# Design review: a minibinder against holo-[acyl-carrier-protein] synthase

The starting design is a helical minibinder of 86 residues that meets its target, holo-[acyl-carrier-protein] synthase, mainly through helices 1 and 3.

Target sequence: MEIFGIGTDIIEISRIKKSLESDGFLRRIFTDNEIEYFESRGMKRESVAATFSAKEAISKAVGTGIRGFNFNDIEVLRDEKGRPYVIAHGNFKKLCSDNNICEIKVSLSHCREYAVANAMAITRSE

Starting design: DKDYAKMMDDFFDWLESDEMKEFLKKRGIDPNKVNDLIGWFFARISDEDLKKKFAELFDKAKKSGGEKLRDLIKFLEEVMEEYRNV

Modelled complex:
Amino acid sequence: MEIFGIGTDIIEISRIKKSLESDGFLRRIFTDNEIEYFESRGMKRESVAATFSAKEAISKAVGTGIRGFNFNDIEVLRDEKGRPYVIAHGNFKKLCSDNNICEIKVSLSHCREYAVANAMAITRSE
Amino acid sequence: DKDYAKMMDDFFDWLESDEMKEFLKKRGIDPNKVNDLIGWFFARISDEDLKKKFAELFDKAKKSGGEKLRDLIKFLEEVMEEYRNV
């Protein structure tokens, strides 16, 4: 297995707080499953900010930024232990396939003011 | 700040109107791409001059029935390129 790319992103949580005043922001940037997760956690701004930042970090890890696919093509969920994991959809899934990206690992963190995401795209060896 | 959240919602609603859906389809403009640019802009940009410029370009796009939407898209793409490559 080889590293295809690494991406990092940081965002001010206060920016997400302001965006959440828009009824349309959540629906257009996040998947239904991501929104369901946020709702189950009380719509905490840090969870939303970390997930948005994760999508940015992932797009950098694959080397394109958000180009040729949408934010909703990158789905970042949490498992039963709270660990983030990535599901590729649509054109993003095709991009991963075309580049032999077999896994994308993410790590999220936050403090009071900032959320940080790191992403690593991993290729399948031969 | 409060006014920008309403403006974001107004923009989203305008793009989803039947008239704009047909206009975007005819022009080959992906509404999801436009929605992503808007969401990104308001999540990332705190610069008041850039927000004012956005408001001006949105108003012009709306008053033109969408004809000037490409100017807004170009502005957003330029802002994204400058701010993401720091």

On binder helix 1, A5, M8, D9 and F12 lie along the target's E21 to R28 stretch, and E16 forms a salt bridge with target R28. On helix 3, D36 and W40 rest against target F71, A43 meets target F52, and R44 pairs with the target's own D9. Binder E81, on helix 5, pairs with target R67. All structures and binding outcomes here are predicted, not measured.

## Trial 1: F12→E, I45→E

F12→E and I45→E are predicted to weaken binding greatly relative to the starting design, which remains the incumbent. Binder F12 originally covers target G24 and R28, while the backbone of loop residue I45 hydrogen-bonds to target R15. The variant has no reliable placement, so a penalty for swapping hydrophobic side chains for charges is only an inference.

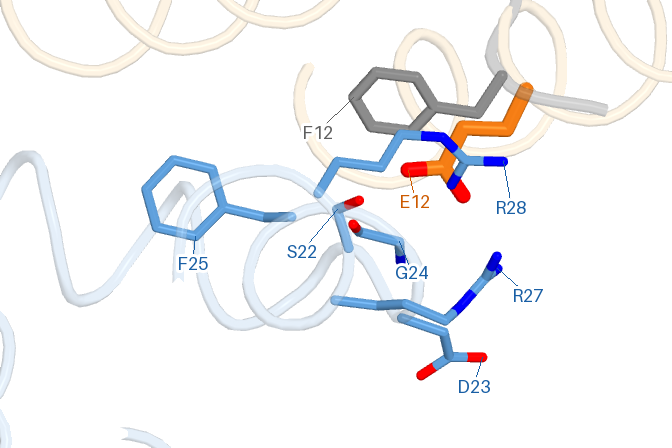
F12→E is overlaid on the earlier pose near target G24, F25 and R28, with the old side chain gray, the new one orange and target residues blue. The close-ups each come from a single predicted structure, whose polar contacts are dashed; some don't hold up in repeat predictions, and the text doesn't count them.

## Trial 2: D9→Y, W40→R

With D9→Y and W40→R, predicted binding is much weaker. In the incumbent, binder D9 hydrogen-bonds to target S22 and the backbone of D23 and G24, and binder W40 bonds to target E56 while leaning on F71. The variant's position is uncertain, but tyrosine probably cannot mimic a compact carboxylate, nor arginine a broad ring.

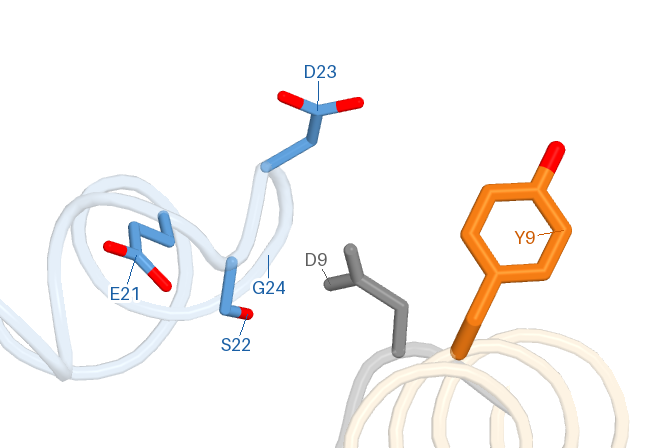
D9→Y is overlaid on the earlier pose beside target S22, D23 and G24.

## Trial 3: W40→H, I45→Q

The predicted effect of W40→H with I45→Q is negative. No dependable pose emerges. Histidine may offer target F71 too little surface, or glutamine may unsettle the binder loop that meets target R15.

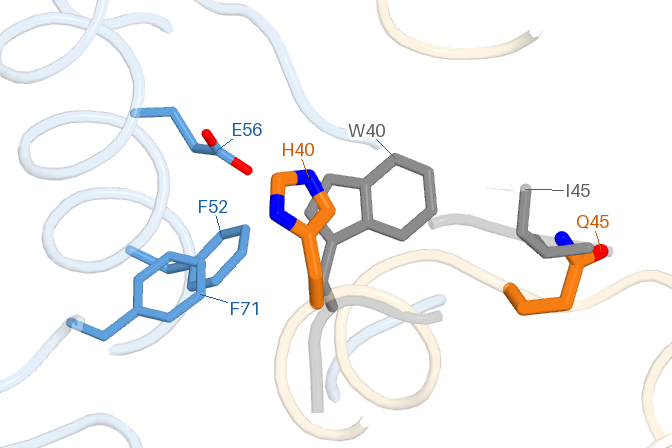
W40→H and I45→Q are shown with target F52, E56 and F71.

## Trial 4: A43→E, R44→Y, I45→M, E81→D

Together, A43→E, R44→Y, I45→M and E81→D are predicted to weaken binding sharply. The new contacts cannot be established. In the incumbent's pose, the edits would put an acid against target F52 and remove the positive partner of target D9, both plausible costs.

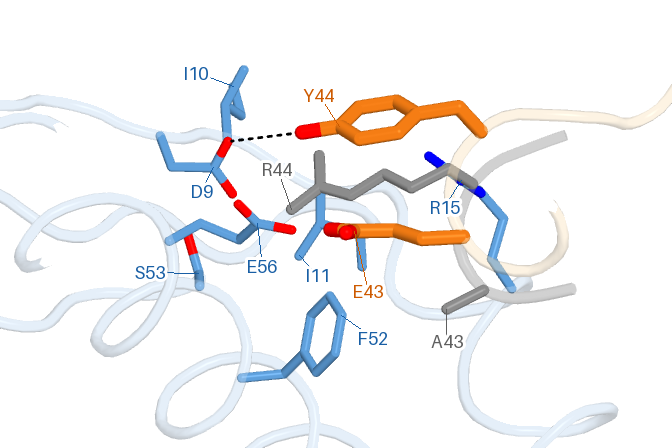
A43→E and R44→Y appear with target D9, I11, R15 and F52.

## Trial 5: A43→V, R44→K

A43→V and R44→K are predicted to strengthen binding, and both enter the incumbent. Where alanine reached only target F52, valine also meets I16 and F25, and its backbone bonds to target R15. Binder K44 preserves arginine's contacts with target D9, I10 and I11 and adds F52. Better filling of a hydrophobic pocket is a likely reason, though neither edit is tested alone.

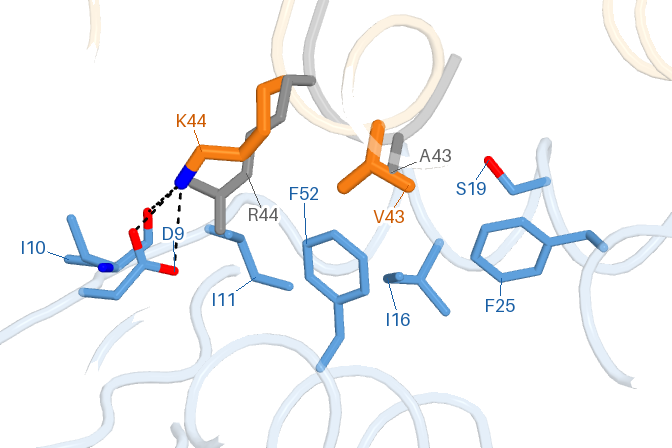
A43→V and R44→K are shown among target D9, I11, I16, F25 and F52.

## Trial 6: M8→L, K33→M

M8→L with K33→M leaves predicted binding essentially unchanged, and neither is kept. Leucine retains methionine's contact with target S22 and F25 but not S19. Binder residue 33 stays peripheral, and binder D36 gains a hydrogen bond to target N70. Position 8 seems to tolerate a hydrophobic side chain of similar size.

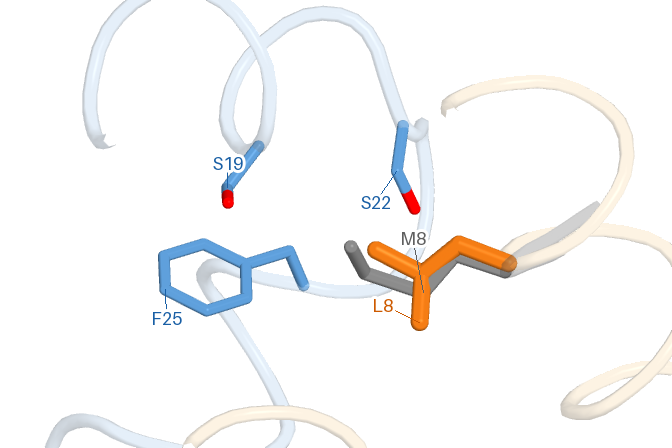
M8→L is shown beside target S19, S22 and F25.

## Trial 7: N32→Q, K51→I

For N32→Q with K51→I, the predicted effect is positive, and the variant becomes the incumbent. On helix 3, N32 only grazed target N70; the longer glutamine lies against it and bonds to the backbone of target R28, suggesting that reach helps. Binder E16 gains a salt bridge to target R27, while K44 loses its contacts with target I10 and F52. Residue 51, on helix 4, has no lasting target contact in either form, so contacts cannot explain any part it plays.

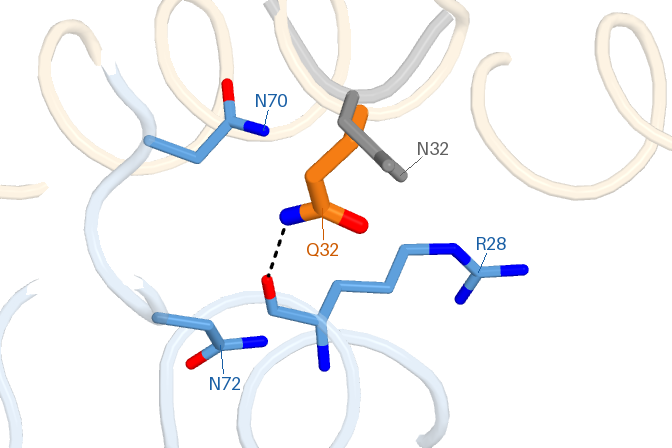
N32→Q appears with target R28, N70 and N72.

## Trial 8: A5→Y, F12→R

Predicted binding is far weaker after A5→Y and F12→R. The incumbent's A5 sits against target E21 and S22, and its F12 against target G24, F25 and R28. The variant cannot be placed with confidence. Tyrosine may crowd the alanine site, and arginine may be repelled by target R28.

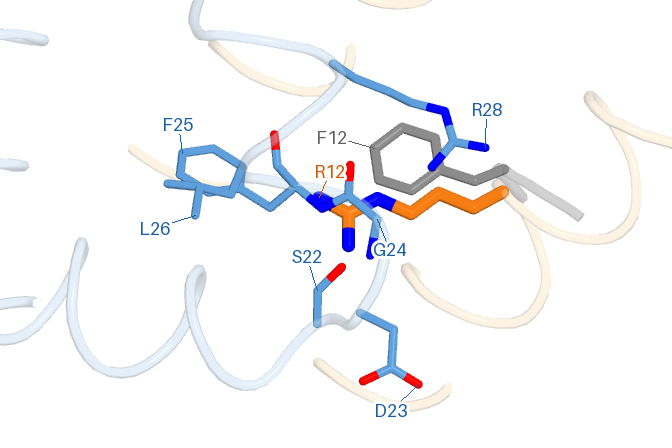
F12→R is overlaid on the earlier pose near target G24, F25 and R28.

## Trial 9: A5→R, F12→T, D30→N, D36→Q

A5→R, F12→T, D30→N and D36→Q have a strongly negative predicted effect. Again, the complex is poorly defined. The binder gives up its F12 ring and alters D36, which had bonded to the backbone of target F71, but the cost cannot be assigned to one edit.

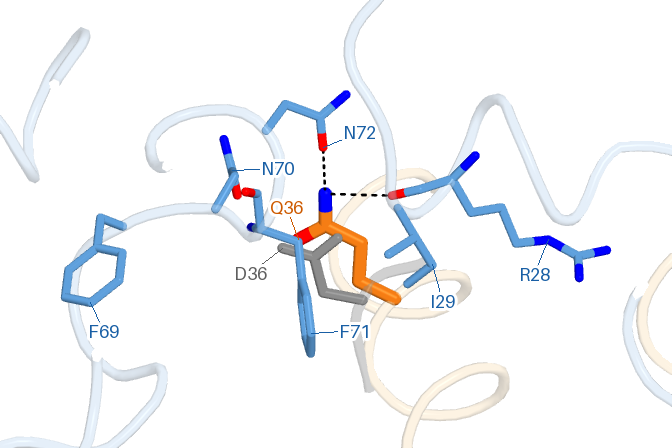
D36→Q is shown with target F69, N70 and F71.

## Trial 10: D30→T, D36→L, F42→Y, N85→D

The combination of D30→T, D36→L, F42→Y and N85→D is predicted to weaken binding greatly. Binder L36 touches target F69 and F71 but cannot make aspartate's hydrogen bond. Binder Y42 takes up target S19, S22 and F25 just as M8 loses them, suggesting competition for one surface. Near the binder's C terminus, D85 pairs with target K60 but also approaches the negative target D9.

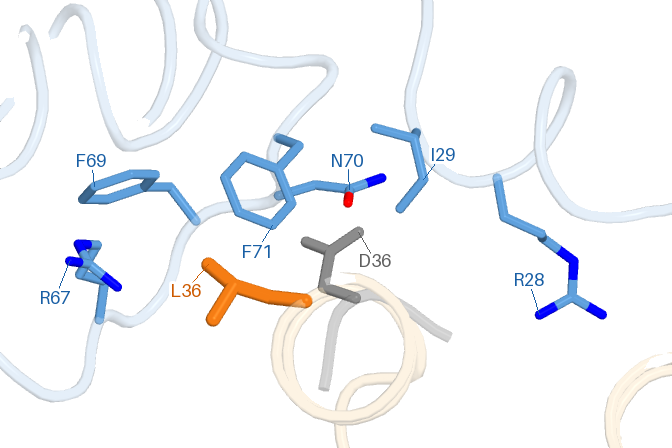
D36→L appears beside target F69, N70 and F71.

## Trial 11: M8→S, D36→T

With M8→S and D36→T, predicted binding is much weaker. Serine trades methionine's packing against target S19, S22 and F25 for a hydrogen bond to S22, and binder A5 and D9 lose contacts too. Threonine keeps the bond to the target F71 backbone and adds contact with I66. The cost may lie in a looser helix 1, the missing carboxylate, or both.

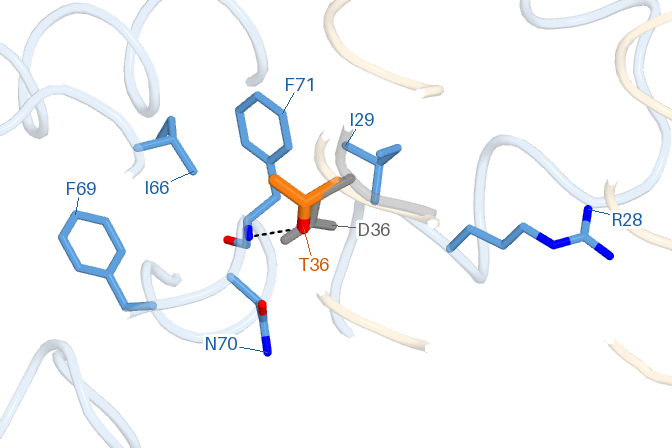
D36→T is shown with target I66, N70 and F71.

## Trial 12: D30→K, V43→A, E81→A, V86→Q

The predicted effect of D30→K, V43→A, E81→A and V86→Q is negative. Back at alanine, binder residue 43 loses target R15, I16 and F25, and A81 cannot pair with target R67. Binder K44 regains target I10 and F52, apparently without compensating. This fits a preference for valine at 43 but does not isolate it.

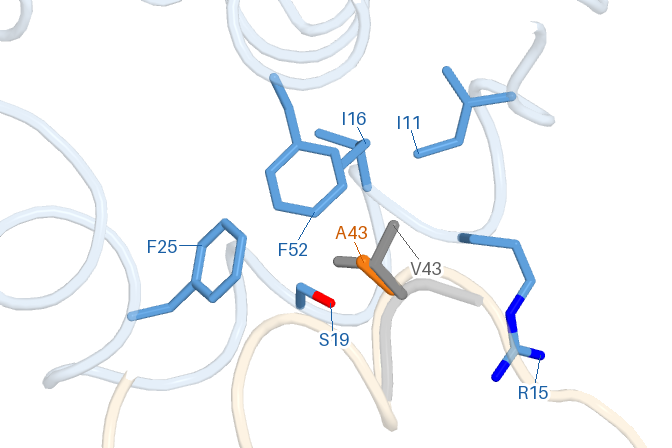
V43→A is shown among target R15, I16, F25 and F52.

## Trial 13: F12→E, Q32→N, N35→F, K44→N

F12→E, Q32→N, N35→F and K44→N are predicted to weaken binding severely. The incumbent's F12, Q32 and N35 all touch target R28, and its K44 pairs with target D9. Disturbing both regions is a plausible cause, though there is no trustworthy pose to confirm it.

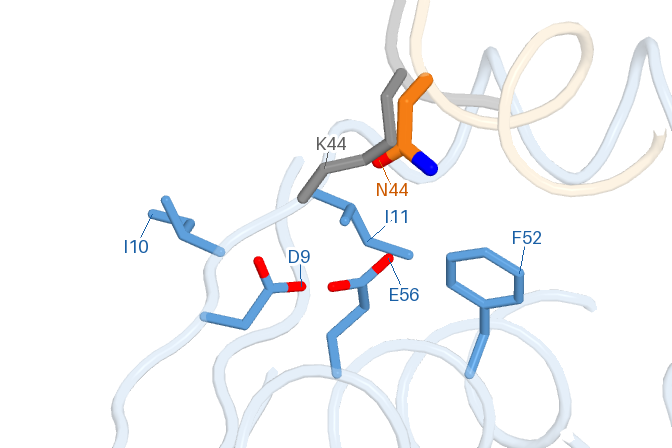
K44→N is overlaid on the earlier pose near target D9, I11 and F52.

## Trial 14: Y4→E, F11→I, K33→D, M80→R

With Y4→E, F11→I, K33→D and M80→R, predicted binding is much stronger, and all four join the incumbent. Positions that had little or no target contact now engage: E4 on helix 1 forms a salt bridge with target R15, D33 on helix 3 bonds to target N70, and R80 on helix 5 bonds to the backbone of target I66, despite the nearby positive R67. Binder I11, like F11, makes no persistent target contact.

Elsewhere, binder D36 bonds to target N70 and K44 to the target I10 backbone, while V43 gains target I11 and loses its bond to R15. New polar contacts around the hydrophobic center probably contribute, but no single edit can take the credit.

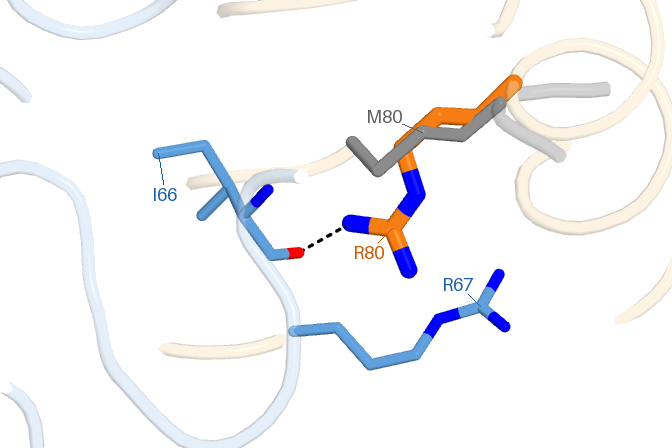
M80→R appears beside target I66 and R67.

## Trial 15: A5→Q, M8→V, D36→E, R80→V

A5→Q, M8→V, D36→E and R80→V have a large negative predicted effect. The binder shifts: V8 reaches only target F25, E36 bonds to the backbone of target N70 instead of F71, and V80 loses target I66. The salt bridge from binder E4 to target R15 also breaks, and a new one from binder R84 to target E56 seems insufficient to offset these losses.

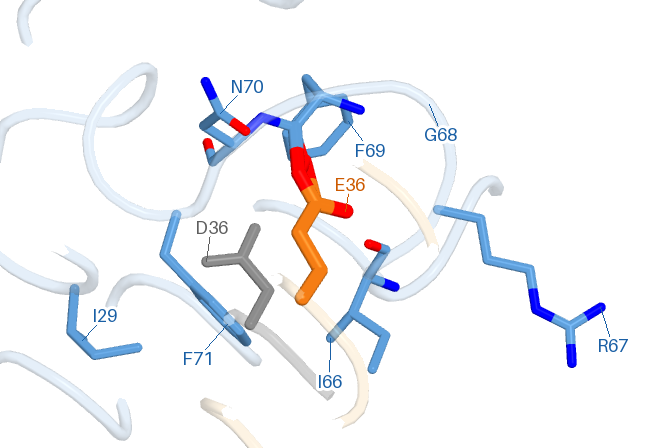
D36→E is shown with target I66, N70 and F71.

## Trial 16: E4→R, D30→P, Q32→K, F42→L

Predicted binding is far weaker with E4→R, D30→P, Q32→K and F42→L. Reversing the charge at binder position 4 removes the salt bridge to target R15, and K32 loses the bond to the target R28 backbone. Binder L42 keeps its backbone bond to target R15, while E16 loses target R27. Added positive charge probably suits these arginine-bearing patches poorly.

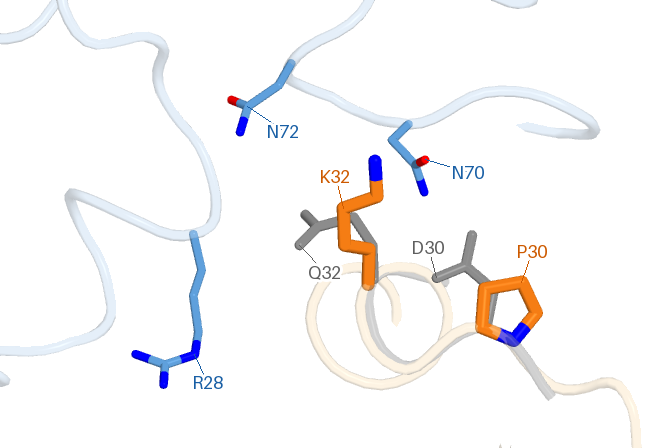
Q32→K and D30→P appear with target R28, N70 and N72.

## Trial 17: D1→H, K2→N, M8→Y, D36→N

D1→H, K2→N, M8→Y and D36→N are predicted to weaken binding greatly. Binder N36 bonds to the target F69 backbone in place of aspartate's bonds to N70 and F71. Binder Y8 loses target S19, and D9, F12 and E16 each shed contact, although N2 gains a bond to target E21. The bulky ring may disturb helix 1, and the neutral amide may substitute poorly for a carboxylate.

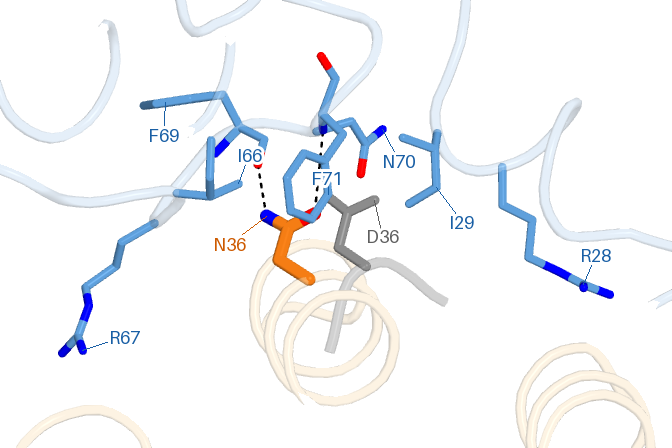
D36→N is shown beside target I66, F69, N70 and F71.

## The final design and what the target favors

The best design is the incumbent from trial 14, carrying Y4→E, F11→I, N32→Q, K33→D, A43→V, R44→K, K51→I and M80→R. Its predicted binding is much stronger than the starting design's, and its interface is modelled with confidence.

Final sequence: DKDEAKMMDDIFDWLESDEMKEFLKKRGIDPQDVNDLIGWFFVKISDEDLIKKFAELFDKAKKSGGEKLRDLIKFLEEVREEYRNV

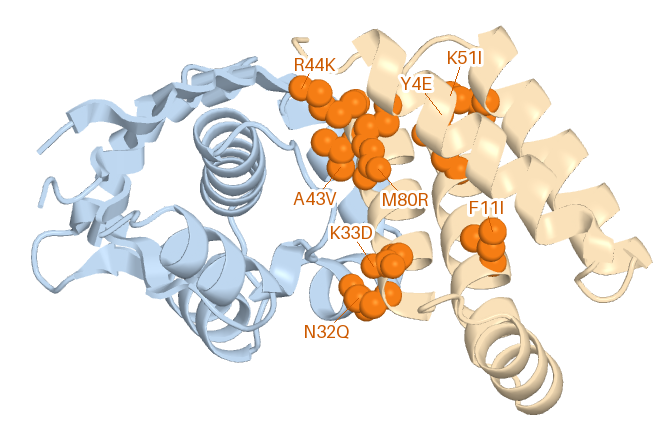
The final complex shows the target in pale blue, the binder in pale orange, and side chains that differ from the start as orange spheres.

Every trial combines edits, so preferences at single positions are inferences. The predictions favor a hydrophobic center on the binder: valine at 43 against target I11, I16, F25 and F52, methionine or leucine at 8 against target F25, phenylalanine at 12 over target G24 and R28, and tryptophan at 40 by target F71 and E56.

Around it, they favor lysine or arginine at 44 for target D9, aspartate at 9 for target S22 to G24, and aspartate at 36 for target N70 and the F71 backbone. At the rim, the favored design has acids at 4, 16 and 81 facing target arginines, with Q32, D33 and R80 supplying hydrogen bonds.

The predictions argue against polar or charged replacements for binder F12, bulk at 5, small or aromatic side chains at 8, and positive charge at 4 or 32. Every variant that replaces binder D36 or I45 is predicted to bind more weakly, even with a close chemical relative, so the predictions favor keeping both.